# Antibody swaps at the ThiS interface

The target is sulfur carrier protein ThiS from Bacteroidales.

Target sequence: MNITINDVPLTLPSGSMLSDALAAKEIKLSGIATALNGTVIPAGRRQSTPLSEGDKIVIIKAFYGG

Starting antibody Fv, numbered sequentially along each chain: VH: QVQLQQSGPGLVKPSQTLSLTCGISGDSITSSFTQWNWLRQSPSRGLEWLGRTYLGKSWENDYAVSMKSRITINPDTSRNQFSLQLNSVTPEDTAVYYCARLKFIYVGGGYEVDYVWGRGTLVTVSS VL: QSVLTQPPSASGTPGQRVTISCSGSSSNIGDVGVNWYQQVPGKPPKLLIYYDENRPSGVSDRFSGSKSGTSASLAISGLQSEDEADYYCEAEDSSTTDEVFGGGTKLTVL

The predicted pose of the binder on its target:
């Protein structure tokens, strides 16, 4: 199953969840938000949000000059 | 410019259902990167989040654990609005009720959070 | 009955720096970003800081946020009389999806 995180490709096993994608990229979870195909997913739902082929994940952390 | 316009009765008797509606202008309830919230504020309980609705593949709701047995939030795409129903109210439900839009906006190099609150509606629960 | 703990009041003099603390737990502040709000009497809360340290457009850089472990802090530098307001912290609880708030801090500018 092929997905993207901030336009960077990632291949995961079929049946992977949003939390699995974040763990595979070793993304630090504190202080971020995530969106799946334009839907902001609460942190408490990450482990129960299934992924599908072609899904687009956006990691939201406003980082500018900091 | 998004504007949130709340409507509903300001006085509700105990054991009845509190019903409020939040009308949206300047944005669509189905917009991407957007969550629609209900909150309330009282002197005794402070600020409380009640729940949210948002559109994924279908409409999703999250409700505060303390409210799950009594609360319903319904989107209405045809009217571009969302509602709050709180059943079996008591005087402890007296508060200013807010609807709010949380939106992530791309601003070059990243996303910014835009969180717009309605002006609030006082609802008094009294005999 | 606030889930997050804030001091009920804080004070400072014009031009000084003041900090407001917010204490939570591993399932909220420890796991998820902290938001801060300013509320002037008679108005709804206004977002000052989102996800620990970020400012929305239009918020003065005198406001800054930080987090360590399960605690967060809002700092206000160059204190001004218009900063006199109530300040709230907020975070999602990752175990429930609830958004949880602090009890608020009344800031007085002396």

Every structure and binding outcome here comes from prediction, not measurement.

## The heavy-chain loops and their light-chain neighbors

What does H:R52Y do in CDR-H2 (H: and L: mark the antibody's heavy and light chains; target residues have no prefix)? It is predicted to destabilize the complex severely. H:R52 rests against P42, whereas the tyrosine variant cannot be placed reliably. Arginine's flexibility or charge may matter, but the contacts do not say which. The starting design remains the baseline.

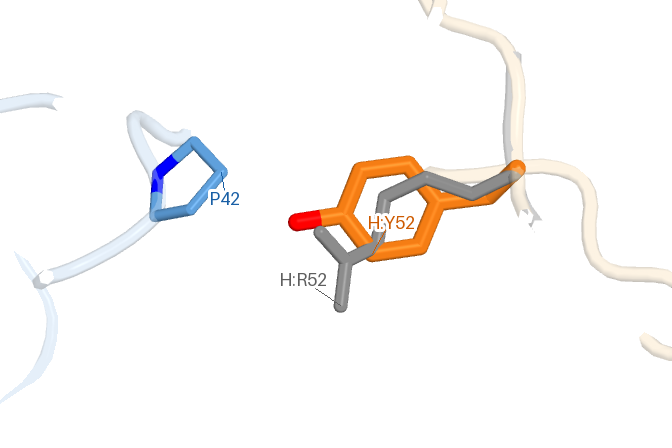
H:R52Y beside P42, with the old side chain gray, the new one orange and the target blue. Only one of the repeated predictions is pictured each time, with dashes for its possible hydrogen bonds; the description keeps to bonds found in a majority of the models.

How does H:Q35Y fare in CDR-H1? Predicted binding is essentially unchanged, and the swap is not kept. Like glutamine, tyrosine touches V40 and hydrogen-bonds to its backbone. Its ring also reaches P42, with no evident benefit here.

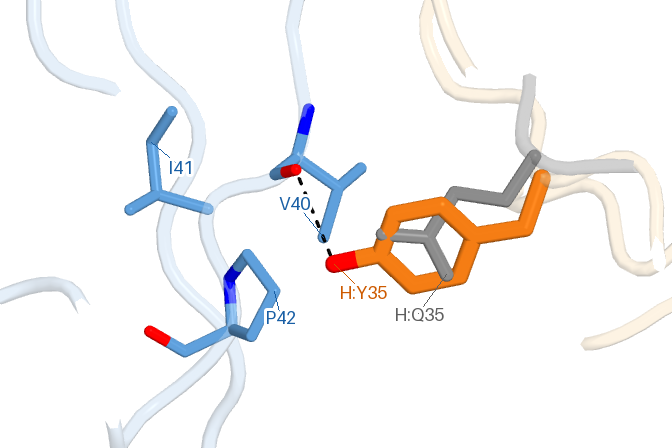
H:Q35Y with target V40, I41 and P42.

What about H:L55H + H:F104I + L:E92Y, across CDR-H2, CDR-H3 and CDR-L3? Predicted binding is sharply reduced. In the baseline, H:L55's backbone bonds to T39, H:F104 covers hydrophobic A33, V40 and I60, and L:E92 bonds to the backbone of A43 and G44. The variant has no dependable structure, so the responsible swap is unknown.

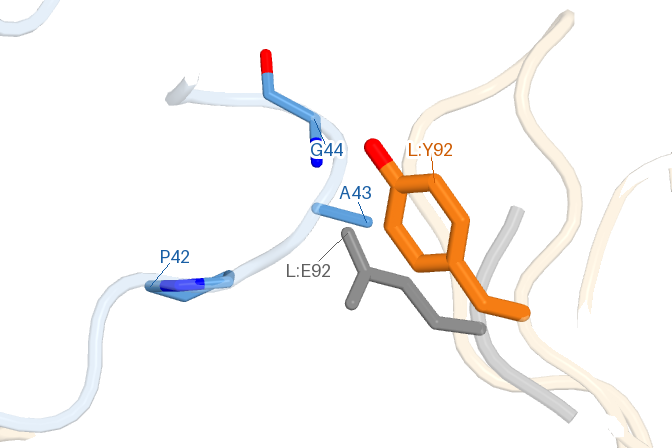
L:E92Y with target P42, A43 and G44.

What follows from H:Q35E + L:N54V + L:S94D? The set is predicted to be very harmful, and its binding geometry is uncertain. H:Q35E puts a charge where an amide bonded to the V40 backbone, L:N54V replaces a CDR-L2 contact with A62, and L:S94D adds an acid near A43 and G44. Burying a charge could be costly, but no swap is isolated.

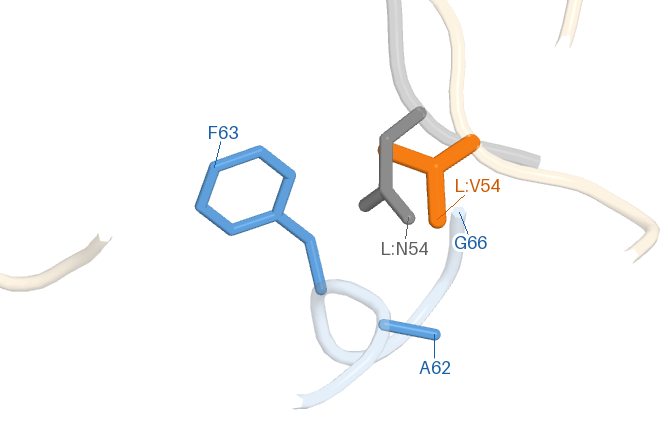
L:N54V with target A62, F63 and G66.

How does the complex respond to H:F33G + L:N54S? The pair is predicted to destabilize it greatly. H:F33 lies across A35, G38 and V40 and forms a backbone hydrogen bond with G38. Glycine gives up nearly all of this, H:Q35 loses V40, and L:S54 only grazes A62. New contacts with F63 appear elsewhere, but apparently cannot compensate.

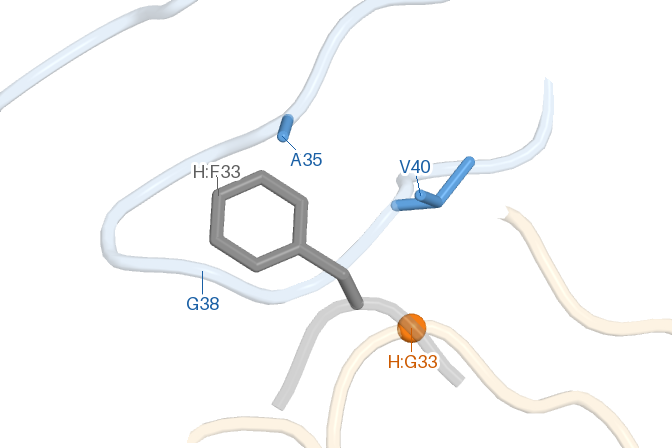
H:F33G with target A35, G38 and V40.

## The rim and adjoining contacts

What happens with H:G56I in CDR-H2? Predicted binding is greatly reduced. Glycine hardly reaches T39, while isoleucine presses against T39 and I41. However, H:Y54 loses its hydrogen bond to R45 and H:Q35 its packing against V40, suggesting that the added bulk displaces its neighbors.

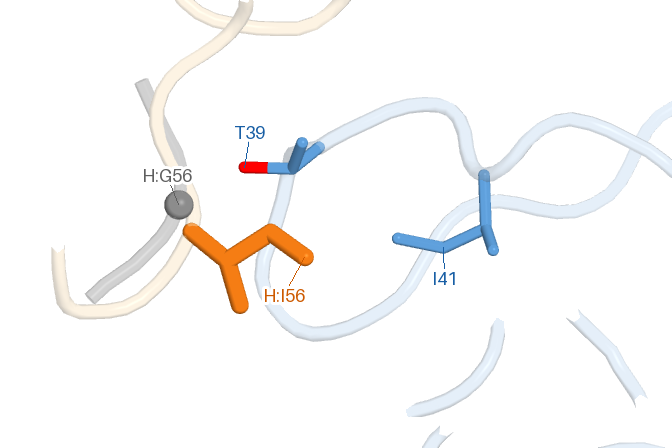
H:G56I with target T39 and I41.

And L:V32K in CDR-L1? This swap is predicted to be very harmful. Valine only brushes G31 and A43. Lysine leans on A43 but brings its positive charge near R46, and L:E92 loses its G44 hydrogen bond and its packing against P42 and A43. Repulsion and crowding are both plausible causes.

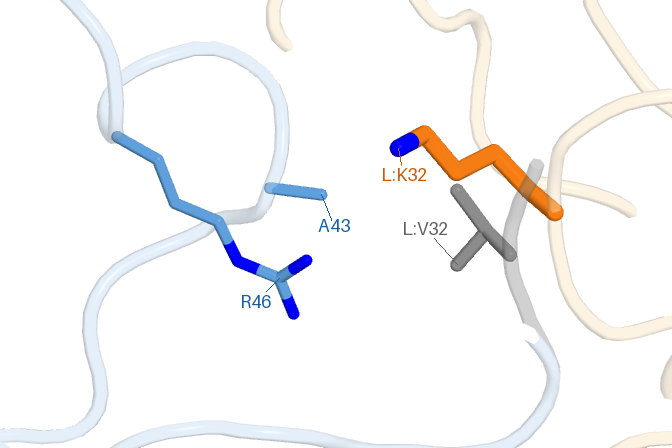
L:V32K with target A43 and R46.

Where does H:S32R + L:D52N + L:E92N lead? It is predicted to destabilize the complex strongly. H:R32 keeps the G38 contact and adds a bond to the N37 backbone, while L:N52 stays marginal near S30 and G31. L:N92 loses glutamate's bonds to the A43 and G44 backbone. A shorter, neutral side chain may suit those backbone amides less well, though the other swaps could contribute.

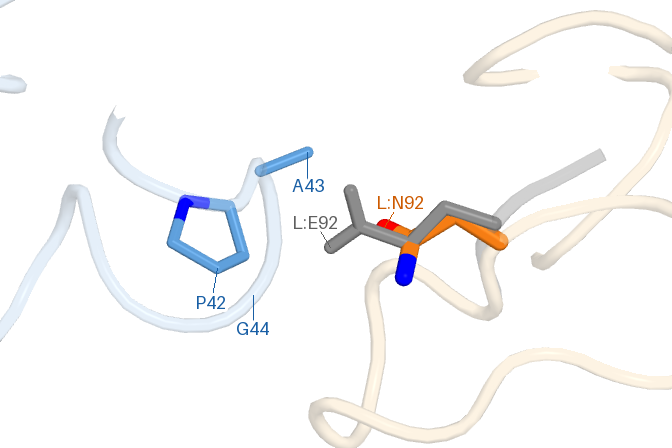
L:E92N with target P42, A43 and G44.

What is the effect of H:F33M + H:L55R + H:Y111T? Predicted binding is reduced by a wide margin. H:M33 preserves phenylalanine's contacts, and H:R55 keeps the backbone bond to T39. In CDR-H3, however, H:T111 reaches only I60, where tyrosine also covered V58. Packing loosens at G38 and V40 too, so poorer hydrophobic coverage is a reasonable inference.

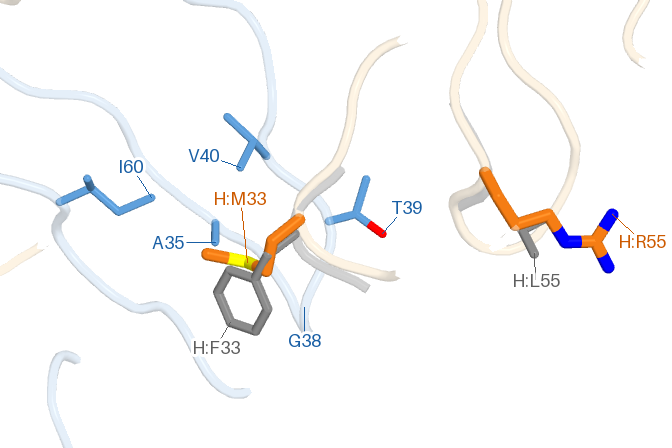
H:F33M + H:L55R with target A35, G38, T39, V40 and I60.

How does H:S32G + L:T97R compare with the baseline? The pair is predicted to be highly harmful. H:S32 originally meets G38, and L:T97 in CDR-L3 sits against P42 and G44. Arginine might be unwelcome near R45 and R46, but without a trustworthy model of the variant this is conjecture.

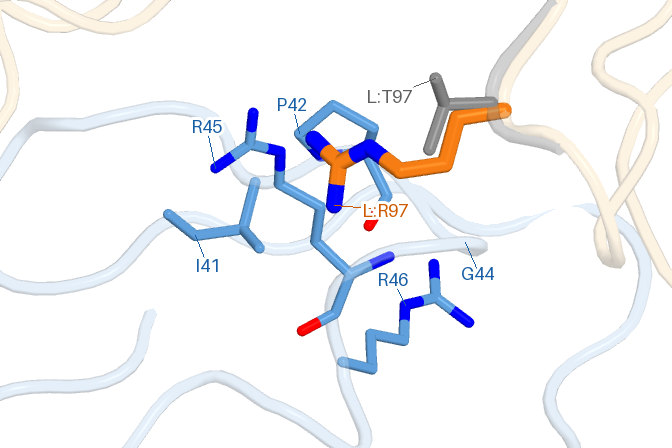
L:T97R laid onto the baseline's pose, with target I41, P42, G44, R45 and R46.

## Aromatic side chains on the hydrophobic face

What does H:Y111W do in CDR-H3? It is predicted to stabilize the complex and becomes the baseline. Tryptophan retains tyrosine's contacts with V58 and I60, extends to K61, and gains a backbone-to-backbone hydrogen bond there. The larger ring probably covers this hydrophobic strand more fully and settles the loop against it.

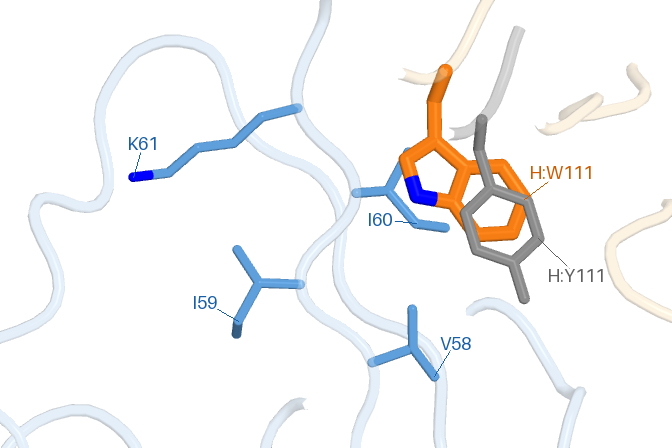
H:Y111W with target V58, I59, I60 and K61.

On this baseline, what comes of H:Q35Y + L:S94D? Predicted binding is improved, and both swaps carry forward. H:Y35 keeps the V40 backbone bond and adds P42, while L:D94 rests on A43 where serine only skimmed G44. Aspartate may also suit the nearby target arginines. H:Q35Y alone was neutral earlier, which hints at L:S94D, but the baseline has since changed, so credit remains uncertain.

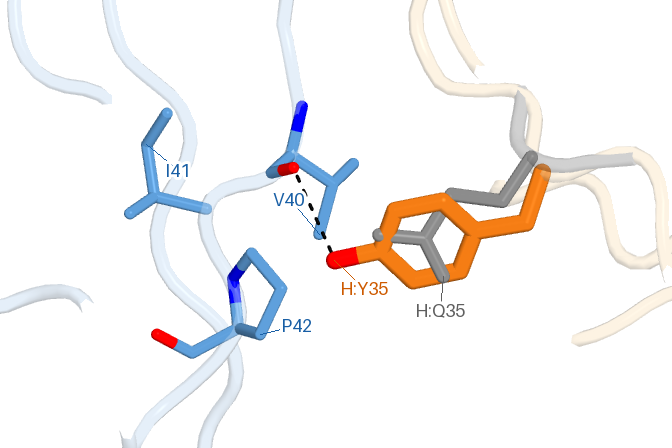
H:Q35Y with target V40, I41 and P42.

What if the step is H:Y35L + L:Y51T? It is predicted to destabilize the complex severely. Leucine still touches V40, but its side chain cannot hydrogen-bond. In CDR-L2, threonine retains G31 and gives up the ring's contacts with I32 and A33. H:W111 also loses its hold on K61. Either swap, or both, could explain the drop.

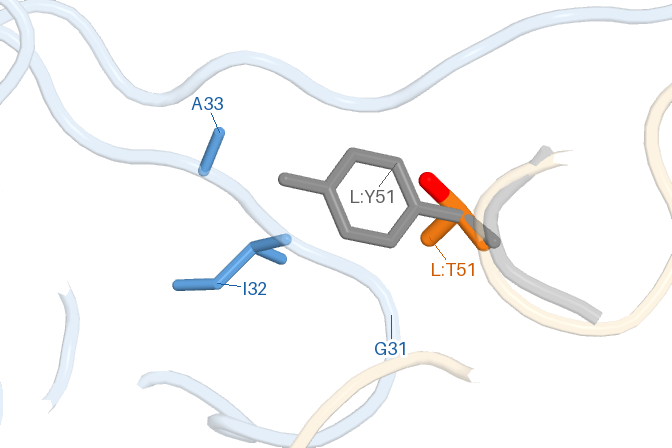
L:Y51T with target G31, I32 and A33.

How does H:F33Y fare in CDR-H1? It is predicted to be harmless but offers no clear gain, so phenylalanine stays. Both rings cover A35, G38, V40 and I60, and the backbone bond with G38 persists. The hydroxyl seems to fit without finding a partner.

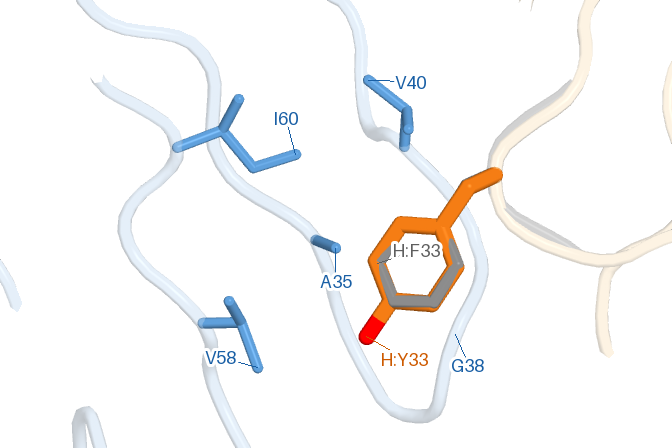
H:F33Y with target A35, G38, V40, V58 and I60.

## Around target F63 and P42

What results from H:G109M + L:G30E + L:V34A? The combination is predicted to be helpful and becomes the baseline. In CDR-H3, methionine lies against F63, which glycine scarcely reached. In CDR-L1, L:E30 remains marginal near S30, and neither L:V34 nor L:A34 has a lasting target contact. L:E92 slips off P42. A flexible hydrophobic chain on the F63 ring is the most visible explanation, although it is not tested alone.

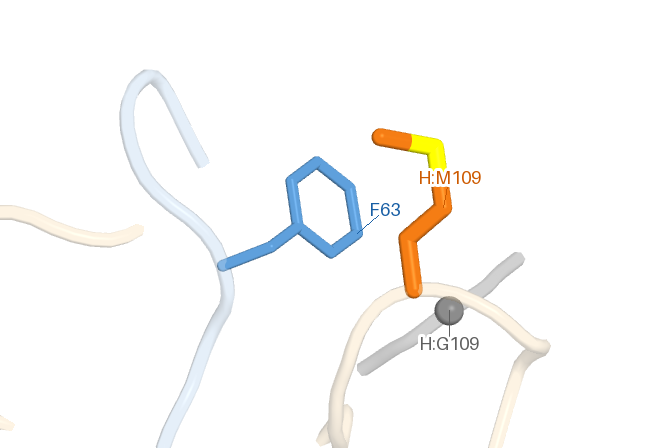
H:G109M with target F63.

What does H:R52L + L:N54S bring? Predicted binding is sharply reduced. Leucine loses arginine's contact with P42, and serine keeps only a faint touch on A62. H:W111 gains a backbone bond with F63 but stops packing against K61, while L:E53 engages Y64 and L:T97 leaves R45. As with H:F33G + L:N54S, the antibody seems to shift toward the target's tail at the expense of central contacts.

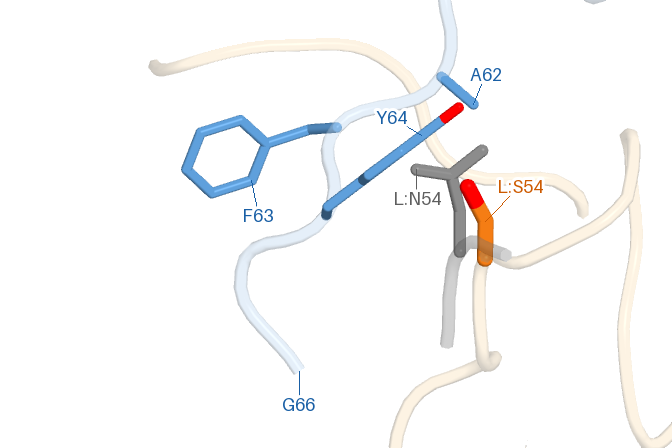
L:N54S with target A62, F63, Y64 and G66.

How about H:Y54H + L:D94E? The pair is predicted to be harmful and is dropped. In CDR-H2, tyrosine lies against T39 and P42, whereas the smaller histidine only grazes T39 and V40. H:R52 also loses P42, and L:T97 loses R45. L:E94 keeps aspartate's A43 contact and L:E92 regains contacts, so suspicion falls on histidine, without proof.

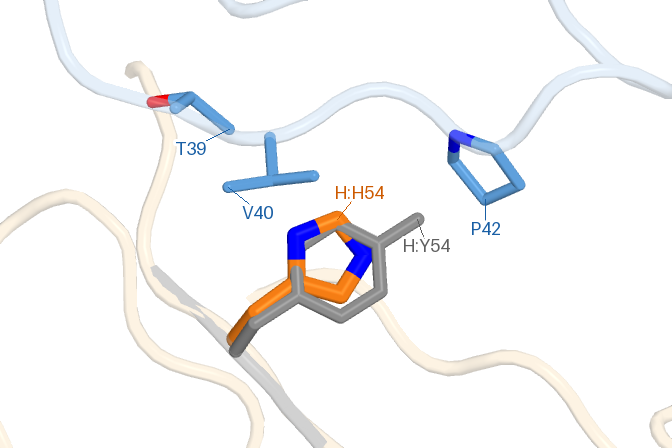
H:Y54H with target T39, V40 and P42.

## The whole interface

The best design carries H:Q35Y + H:G109M + H:Y111W + L:G30E + L:V34A + L:S94D. Its interface is confidently modelled, and predicted binding is greatly improved over the start.

Final sequence: VH: QVQLQQSGPGLVKPSQTLSLTCGISGDSITSSFTYWNWLRQSPSRGLEWLGRTYLGKSWENDYAVSMKSRITINPDTSRNQFSLQLNSVTPEDTAVYYCARLKFIYVGMGWEVDYVWGRGTLVTVSS VL: QSVLTQPPSASGTPGQRVTISCSGSSSNIEDVGANWYQQVPGKPPKLLIYYDENRPSGVSDRFSGSKSGTSASLAISGLQSEDEADYYCEAEDDSTTDEVFGGGTKLTVL

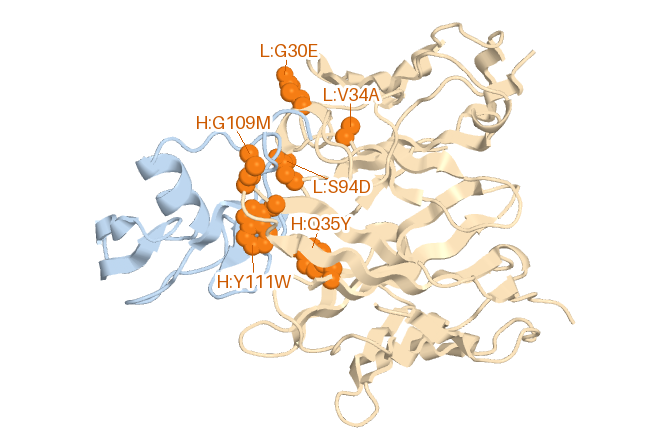
The final complex, with the target pale blue, the antibody pale orange and side chains that differ from the start as orange spheres.

The predictions favor broad aromatic coverage of the target's hydrophobic face: phenylalanine or tyrosine at H:33 over A35 and V40, H:F104 over A33 and I60, and tryptophan at H:111 along V58, I60 and K61. At H:35, they favor a side chain that can hydrogen-bond to the V40 backbone, such as glutamine or tyrosine.

Around the P42 to R45 stretch, the favored design retains H:R52, H:Y54, the H:D62 salt bridge to R45, and L:E92 bonded to the A43 backbone. Support for L:D94 beside A43, H:M109 against F63, L:Y51 over G31 and L:N54 beside A62 comes only from combined swaps.

The predictions argue against positive charge near R46, isoleucine's bulk at H:56, and combinations that shrink the central aromatic side chains. An added contact appears worthwhile only when the hold around V40 through R45 largely survives.